Engineer: The target is the mRNA interferase RelE/StbE from Hyphomicrobiales: MKTVTYTSAALADLAKHRNRAAKIMDKVERYAADGLGNVKQLTGSPAKRLRVGDFRVIFEETATTITVSRIAPRGGIYD

The starting nanobody, numbered sequentially along its chain, is: QVQLVESGGGLVQAGGSLKVSCAASGRTDSLLYMAWFRQAPGKEREFVSGISMSGRTHYADSVKGRFTISRDNTKNTVSLQMDSLKPEDTAVYYCAAATTLSSYYGRPGYYDYWGQGTQVTVSS

Predicted structure:
Amino acid sequence: MKTVTYTSAALADLAKHRNRAAKIMDKVERYAADGLGNVKQLTGSPAKRLRVGDFRVIFEETATTITVSRIAPRGGIYD
Amino acid sequence: QVQLVESGGGLVQAGGSLKVSCAASGRTDSLLYMAWFRQAPGKEREFVSGISMSGRTHYADSVKGRFTISRDNTKNTVSLQMDSLKPEDTAVYYCAAATTLSSYYGRPGYYDYWGQGTQVTVSS
């Protein structure tokens, strides 16, 4: 399992969506464990996007780590 | 920073039940994983149970089916319900917290914060 860290911005985003936060974090944890999930690399960026329902999880990934930087609903700055 | 304070330890007869609790204060929004460890005299500190902020749980084999961990993110508390207690469960129980999520949750060195511990004694 890759080590997962959330930036302060990502934690603040989760706080805005408390009713979805546990599901979002669980899907990030699944991706960190086995690489499964709806993931795409963002155009022109090392960042990737994981789809969790109507939310997008923006993260950067190394061989051993995942750093979540933002969590946004569909139709936000990442559409 | 973060402070962890355990409570609820005590003396209980074998076969009995006890609940220990851990209250976290300070910057608790980054505590992605919280766990209970225990240490008996002359032994190394060992993992008992842990829970992520998303609610995913882990248990040591020796306590599965007898212990239940729970977490209340609004009160920043983690509790361990210990049923069917055995003399072998006698130990100081420590609350621990980490700011990352990792498969290393069984290792004491993974954790950033520790409480001072609460004694649990199970008599026969």

Analyst: All structures and binding effects discussed here are computed, and none has been measured.

Engineer: What does Ser54Lys do in the binder's CDR2?

Analyst: It is predicted to destabilize the complex greatly. Ser54 rests against Met25 and Asp26 on a target helix and hydrogen-bonds to that helix's Glu29. With lysine, no reliable binding pose emerges. A positive charge might seem suited to these acidic neighbours, but the site probably needs a small hydrogen-bonding side chain.

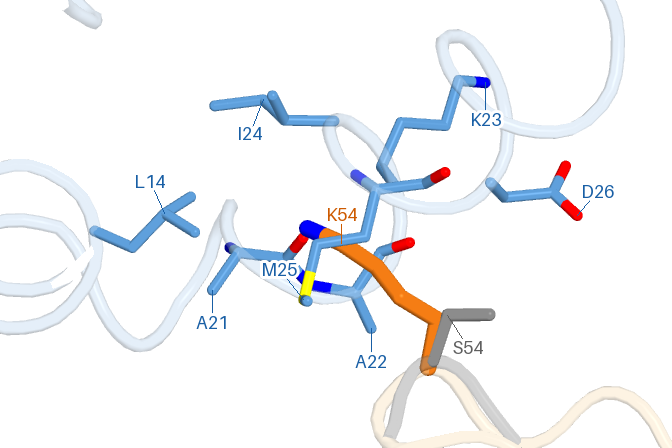
Ser54Lys is overlaid on the earlier pose near target Ala22, Met25 and Asp26, with the old side chain gray, the new one orange and target residues blue. Only one of the repeated predictions is pictured each time, with dashes for its possible hydrogen bonds; the text follows the consensus of the predictions, so the two can differ.

Engineer: How about Ser30Gly/Ser52Pro/Ser54Leu?

Analyst: Predicted affinity is far lower. In the baseline, binder Ser30 in CDR1 grazes target Leu11, and Ser52 in CDR2 grazes target Glu29. The variant has no dependable pose. Leucine cannot make Ser54's hydrogen bond, and proline may distort CDR2, but their effects can't be separated.

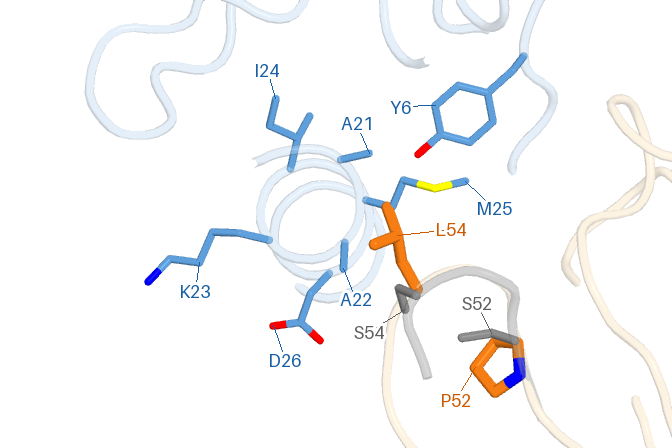
Ser54Leu and Ser52Pro are overlaid on the earlier pose near target Tyr6, Met25 and Asp26.

Engineer: And Asp29Gln/Ser52Pro/Thr100Glu?

Analyst: This variant is also predicted to destabilize the complex severely. Binder Asp29 in CDR1 only brushes target Leu11, while Thr100 in CDR3 sits against Thr3 on a target strand. The new contacts are unknown because the pose is uncertain. Ser52Pro is again a suspect, as is the longer, charged side chain at 100.

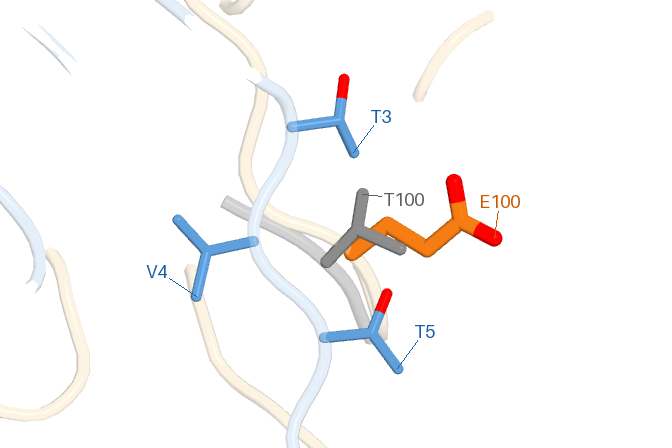
Thr100Glu is overlaid on the earlier pose beside target Thr3, Val4 and Thr5.

Engineer: What happens with Asp29Ser/Ser30Gly/Ser54Pro?

Analyst: Predicted affinity drops, and the model can't place the binder with confidence. The CDR1 edits alter residues that hardly reach target Leu11. Proline at 54 removes the hydroxyl next to target Glu29 and constrains the backbone, so it is the likeliest cause, though not an isolated one.

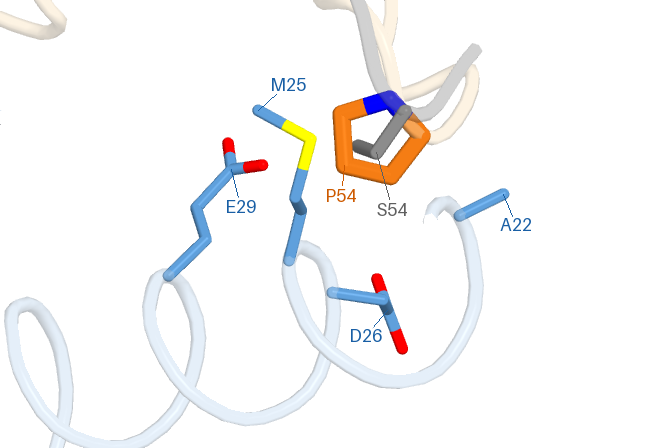
Ser54Pro is shown with target Ala22, Met25, Asp26 and Glu29.

Engineer: What about Asp29Lys/Ser54Asp/Thr100Ile?

Analyst: The complex is predicted to be much less stable, again without a trustworthy pose. Aspartate at 54 would put negative charge beside target Asp26 and Glu29, where serine made a hydrogen bond. The added bulk against target Thr3, or the charge reversal near target Leu11, could also contribute.

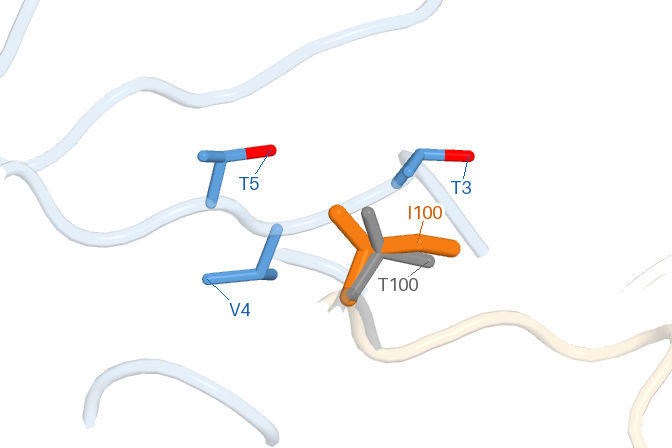
Thr100Ile is overlaid on the earlier pose beside target Thr3, Val4 and Thr5.

Engineer: How does Ser102Pro/Ser103Arg fare in CDR3?

Analyst: Its predicted affinity is lower. Binder Ser103 only skimmed target Met1, whereas arginine lies against target Met1, Lys2, Thr3 and Thr64. It hydrogen-bonds to Met1's backbone and, through its own backbone, to Thr3. Meanwhile, proline at 102 keeps only a faint touch on Met1 and Thr3, where serine sat firmly on Thr3. The new contacts evidently don't ensure a gain, perhaps because proline strains the loop.

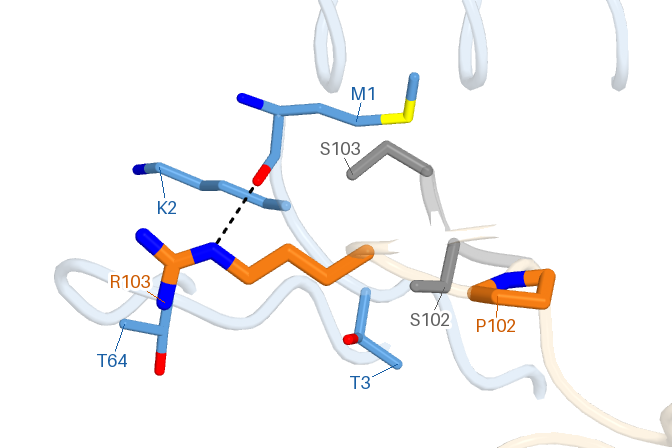
Ser103Arg and Ser102Pro are shown with target Met1, Lys2, Thr3 and Thr64.

Engineer: What does Asp29Gly do alone?

Analyst: Predicted affinity is essentially unchanged, so the baseline stays. Glycine brushes target Leu11 just as aspartate did. This binder side chain seems to contribute little, which suggests that losing it was not the main problem in earlier variants.

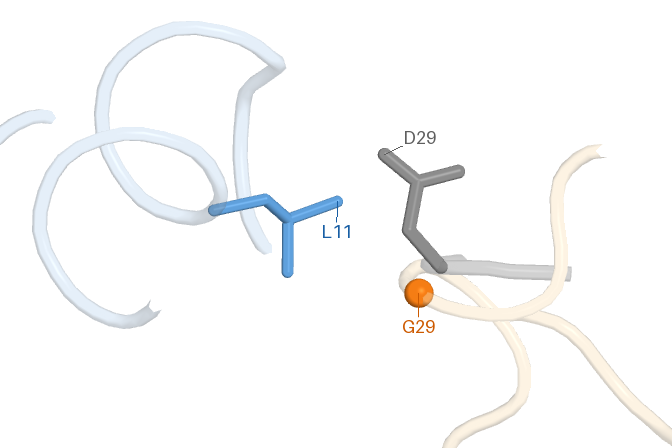
Asp29Gly is shown beside target Leu11.

Engineer: And Asp29Thr/Leu32Val, both in CDR1?

Analyst: A large destabilization is predicted, with no credible pose. Binder Leu32 lies against Tyr6 on the target strand, and the shorter, beta-branched valine may fail to reach that ring. Since position 29 tolerates glycine, Leu32Val is the stronger suspect, although threonine could play a part.

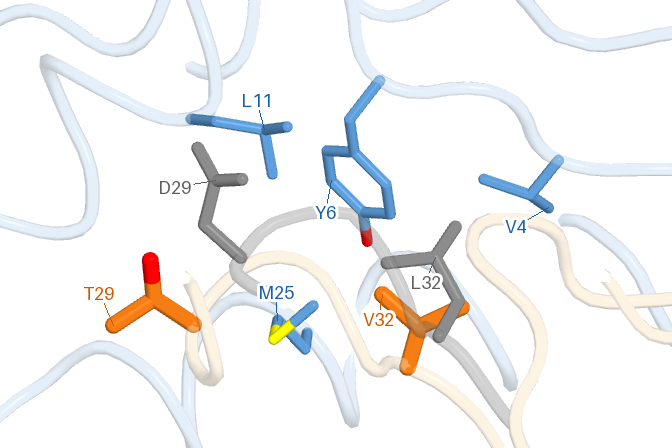
Leu32Val and Asp29Thr are shown with target Val4, Tyr6, Leu11 and Met25.

Engineer: What comes of Thr100Ala/Tyr104Arg in CDR3?

Analyst: The pair is predicted to stabilize the complex, and it becomes the baseline. Threonine pressed on target Thr3, while alanine lightly touches Thr3, Val4 and Thr5. Neither residue at 104 holds a lasting target contact. In CDR2, binder Arg56 gains a hydrogen bond to the backbone of target Asp26. A smaller residue at 100 may let the binder settle better, or the added positive charge may suit the acidic helix, but neither edit can be credited alone.

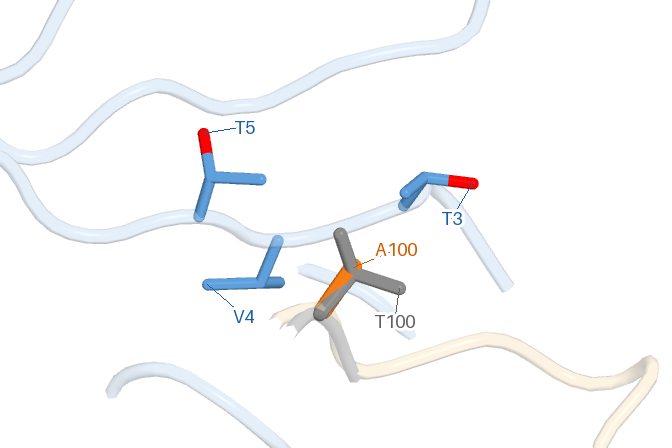
Thr100Ala is shown against target Thr3, Val4 and Thr5.

Engineer: On that baseline, what about Asp29Trp/Ser54Val?

Analyst: Predicted affinity falls steeply. Tryptophan does rest on target Leu11. Valine keeps the contacts Ser54 now has with target Ala22 and Met25, but loses the Asp26 contact and the hydrogen bond to Glu29. Binder Arg56 also loses its bond to Asp26's backbone and its packing against Glu29. The serine hydroxyl may help hold CDR2 on the helix, though the bulky tryptophan could also shift the binder.

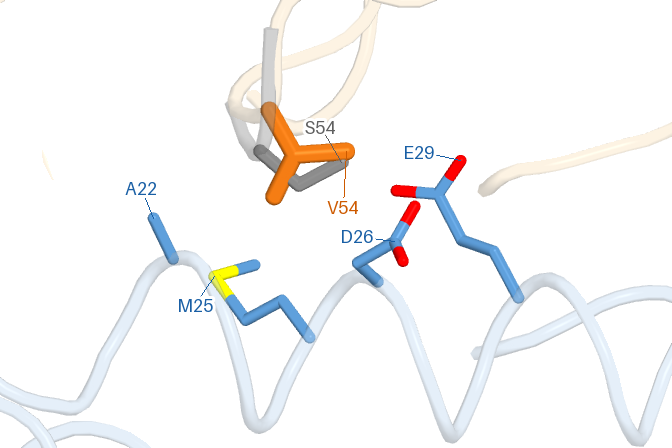
Ser54Val is shown with target Ala22, Met25, Asp26 and Glu29.

Engineer: How about Ser103Gly/Tyr110His/Asp112Asn, all in CDR3?

Analyst: Predicted affinity is higher, and all three edits carry forward. Glycine grazes target Met1 as serine did, and positions 110 and 112 make no persistent target contact before or after. Binder Ser102 regains its packing on target Thr3. Altered loop shape or the loss of a negative charge might help, but the contacts explain little.

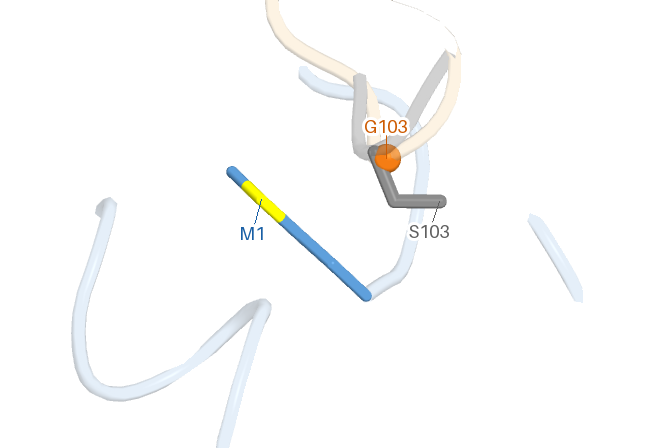
Ser103Gly is shown beside target Met1.

Engineer: What does Ser30Asn do?

Analyst: It is predicted to stabilize the complex further and joins the baseline. Asparagine, like serine, makes only glancing contact with target Leu11. The difference appears nearby, where binder Arg27 gains a hydrogen bond to target Ser8. The benefit therefore seems indirect, perhaps from a CDR1 shape that presents Arg27 better.

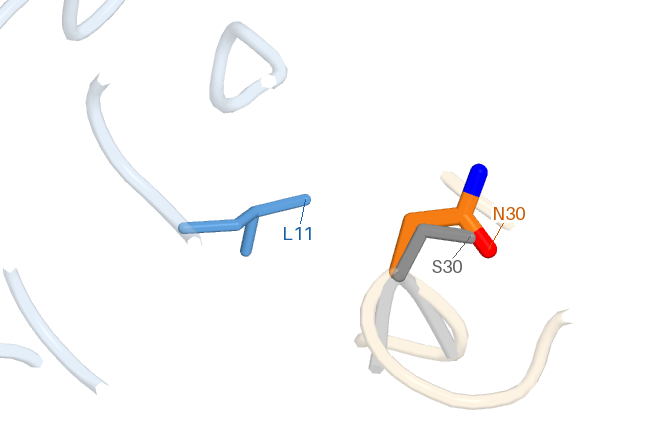
Ser30Asn is shown beside target Leu11.

Engineer: And Arg27Lys/Arg56Glu?

Analyst: The prediction is a sharp destabilization. Lysine keeps the charge at 27 but loses the bond to target Ser8. Binder Arg56 forms salt bridges with target Asp26 and Glu29 in the baseline, and glutamate puts a like charge beside them instead. Binder Ser52 also loses the hydrogen bond it now makes to Glu29, and Ser54 comes away from Asp26. Repulsion probably loosens CDR2, on top of the loss in CDR1.

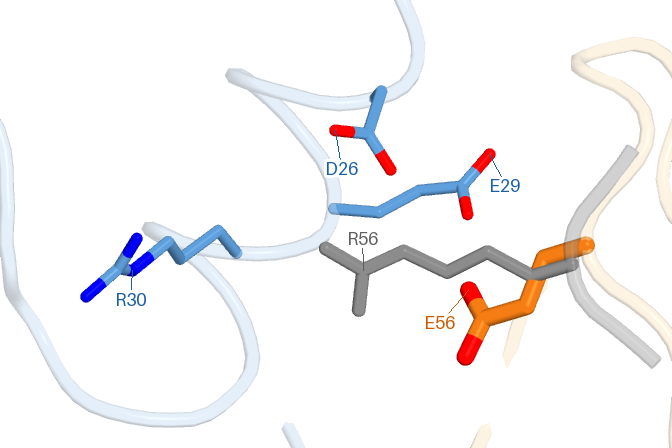
Arg56Glu is shown with target Asp26, Glu29 and Arg30.

Engineer: What about Arg27Ser/Ser54Arg/Ala100Ser?

Analyst: Predicted affinity is much lower. Serine at 27 loses the bond to target Ser8, while serine at 100 keeps alanine's light strand contacts. Arginine at 54 stays against the helix and forms a salt bridge with target Asp26, but gives up the hydrogen bond to target Glu29. Binder Ser52's bond to Glu29 and Arg56's packing on it go too. As with lysine, a favorable charge at 54 seems a poor trade for serine's fit.

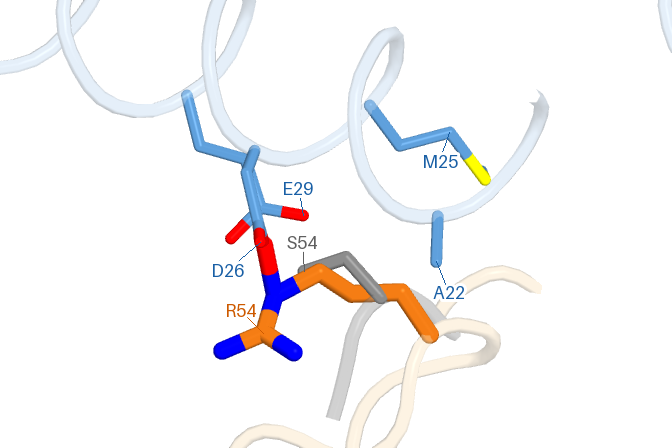
Ser54Arg is shown with target Ala22, Met25, Asp26 and Glu29.

Engineer: How does Leu101Ile fare in CDR3?

Analyst: It leaves predicted affinity about level and is not adopted. Both residues make a backbone-to-backbone hydrogen bond with target Val4 and lie against target Glu29. Isoleucine exchanges packing on Val4 for packing on target Met1. The swap is probably tolerated because it preserves both the backbone bond and the hydrophobic bulk.

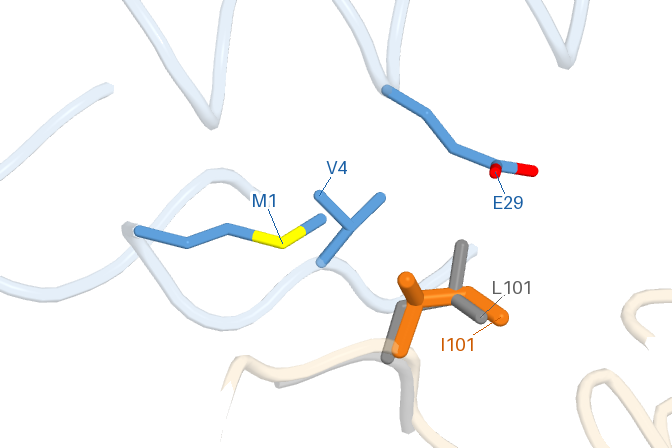
Leu101Ile is shown with target Met1, Val4 and Glu29.

Engineer: What happens with Arg27Gly/Ser52Arg?

Analyst: The complex is predicted to be strongly destabilized. Glycine drops the bond to target Ser8. Arginine at 52 packs against target Glu29 and replaces serine's hydrogen bond with a salt bridge. However, binder Ser54 loses its hold on target Asp26 and Glu29, and Arg56 loses its salt bridge to Asp26. The large newcomer may crowd out its neighbours, though the loss at 27 could matter too.

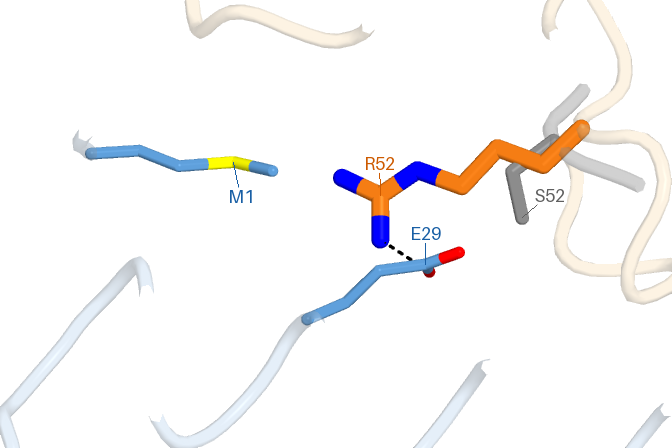
Ser52Arg is shown with target Met1 and Glu29.

Engineer: And Gly103Ser/Gly106Arg in CDR3?

Analyst: Predicted affinity hardly moves, and the baseline stands. The restored serine skims target Met1 as glycine did, and position 106 has no stable target contact either way. Unless the edits offset each other, glycine at 103 was not essential to the earlier gain, and extra positive charge is not automatically useful.

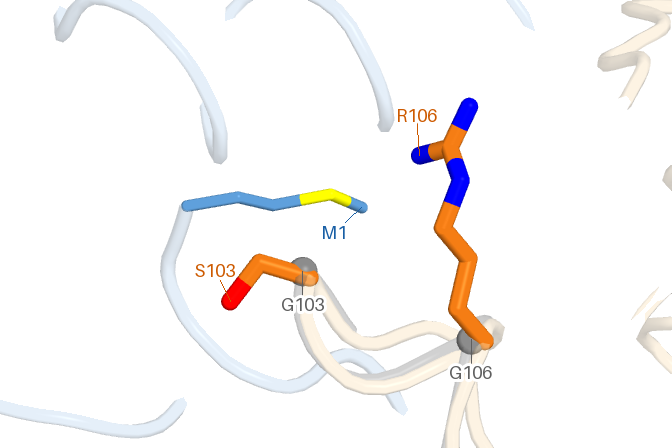
Gly103Ser and Gly106Arg are shown with target Met1.

Engineer: What about Arg27Gln/Asp29Glu/Arg56Leu?

Analyst: This gives a large fall in predicted affinity. Glutamine fails to keep the bond to target Ser8, and glutamate at binder position 29 still only brushes target Leu11. Leucine at 56 forfeits the salt bridges to target Asp26 and Glu29 and scarcely reaches Glu29. Since leucine brings no repulsion, losing the arginines' contacts seems enough to do harm, though their shares are unknown.

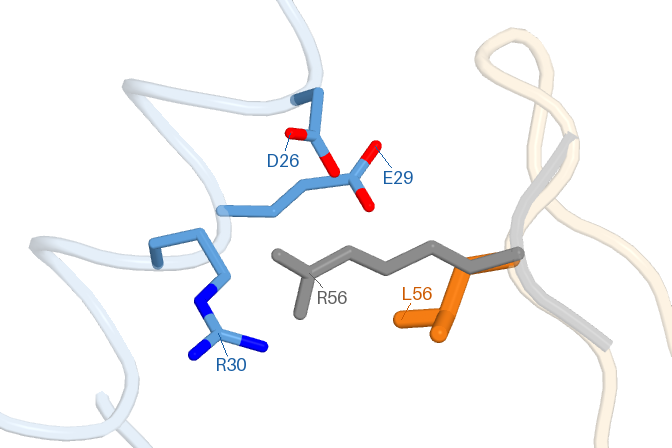
Arg56Leu is shown with target Asp26, Glu29 and Arg30.

Engineer: What does Asp29Phe do?

Analyst: It is predicted to destabilize the complex. Phenylalanine turns a glancing touch on target Leu11 into real packing, but binder Arg27 loses its hydrogen bond to target Ser8. The ring may displace CDR1, costing more than the hydrophobic contact returns.

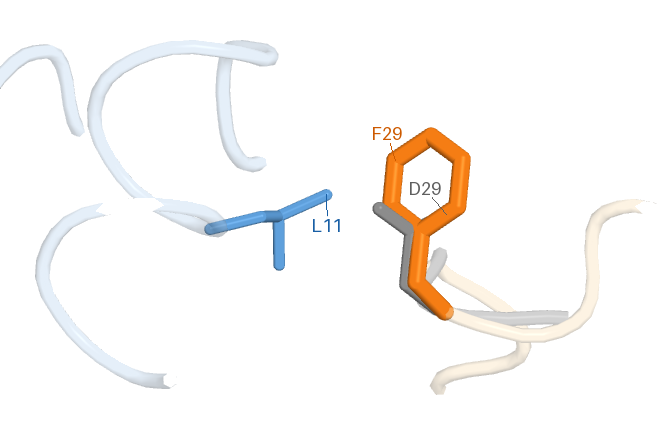
Asp29Phe is shown beside target Leu11.

Engineer: Which design comes out best overall?

Analyst: The baseline carrying Ser30Asn/Thr100Ala/Ser103Gly/Tyr104Arg/Tyr110His/Asp112Asn. Its predicted affinity is far higher than the starting design's, and its interface is modelled with confidence.

Its sequence is: QVQLVESGGGLVQAGGSLKVSCAASGRTDNLLYMAWFRQAPGKEREFVSGISMSGRTHYADSVKGRFTISRDNTKNTVSLQMDSLKPEDTAVYYCAAATALSGRYGRPGHYNYWGQGTQVTVSS

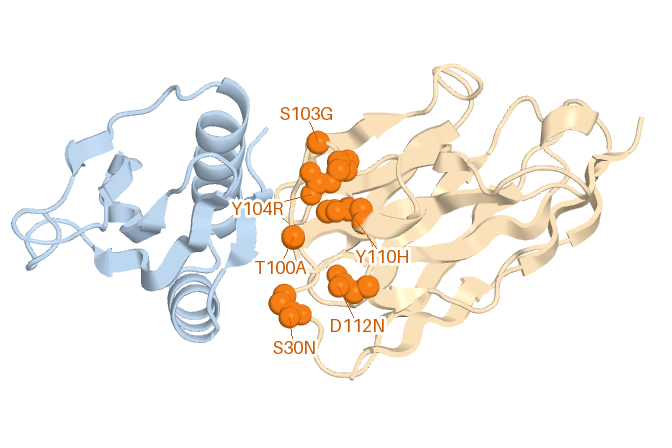
The final complex is shown with the target pale blue, the binder pale orange and the side chains that differ from the start as orange spheres.

Engineer: So what does this target want from a binder?

Analyst: The predictions favor keeping CDR2 closely matched to the target's acidic helix. That means small hydroxyl-bearing serines at binder positions 52 and 54 to hydrogen-bond with target Glu29, hydrophobic Met53 against target Met25, and positively charged Arg56 pairing with target Asp26 and Glu29.

Along the target strand, they favor leucine or isoleucine at binder position 101 with its backbone bonded to target Val4, Ser102 against target Thr3, and Leu32 against target Tyr6. In CDR1, they favor Arg27 reaching target Ser8, apparently helped by Asn30. The gains come from edits at the rim or away from the contacts, including small Ala100, although only Ser30Asn is isolated.

They disfavor replacing Ser54, putting negative charge opposite the acidic helix, and placing aromatic bulk at binder position 29. Variants with proline at 52, 54 or 102, or without Arg27 or Arg56, also have lower predicted affinity, though always alongside other edits. Here, a new contact is not expected to help if it displaces the existing hydrogen bonds and salt bridges.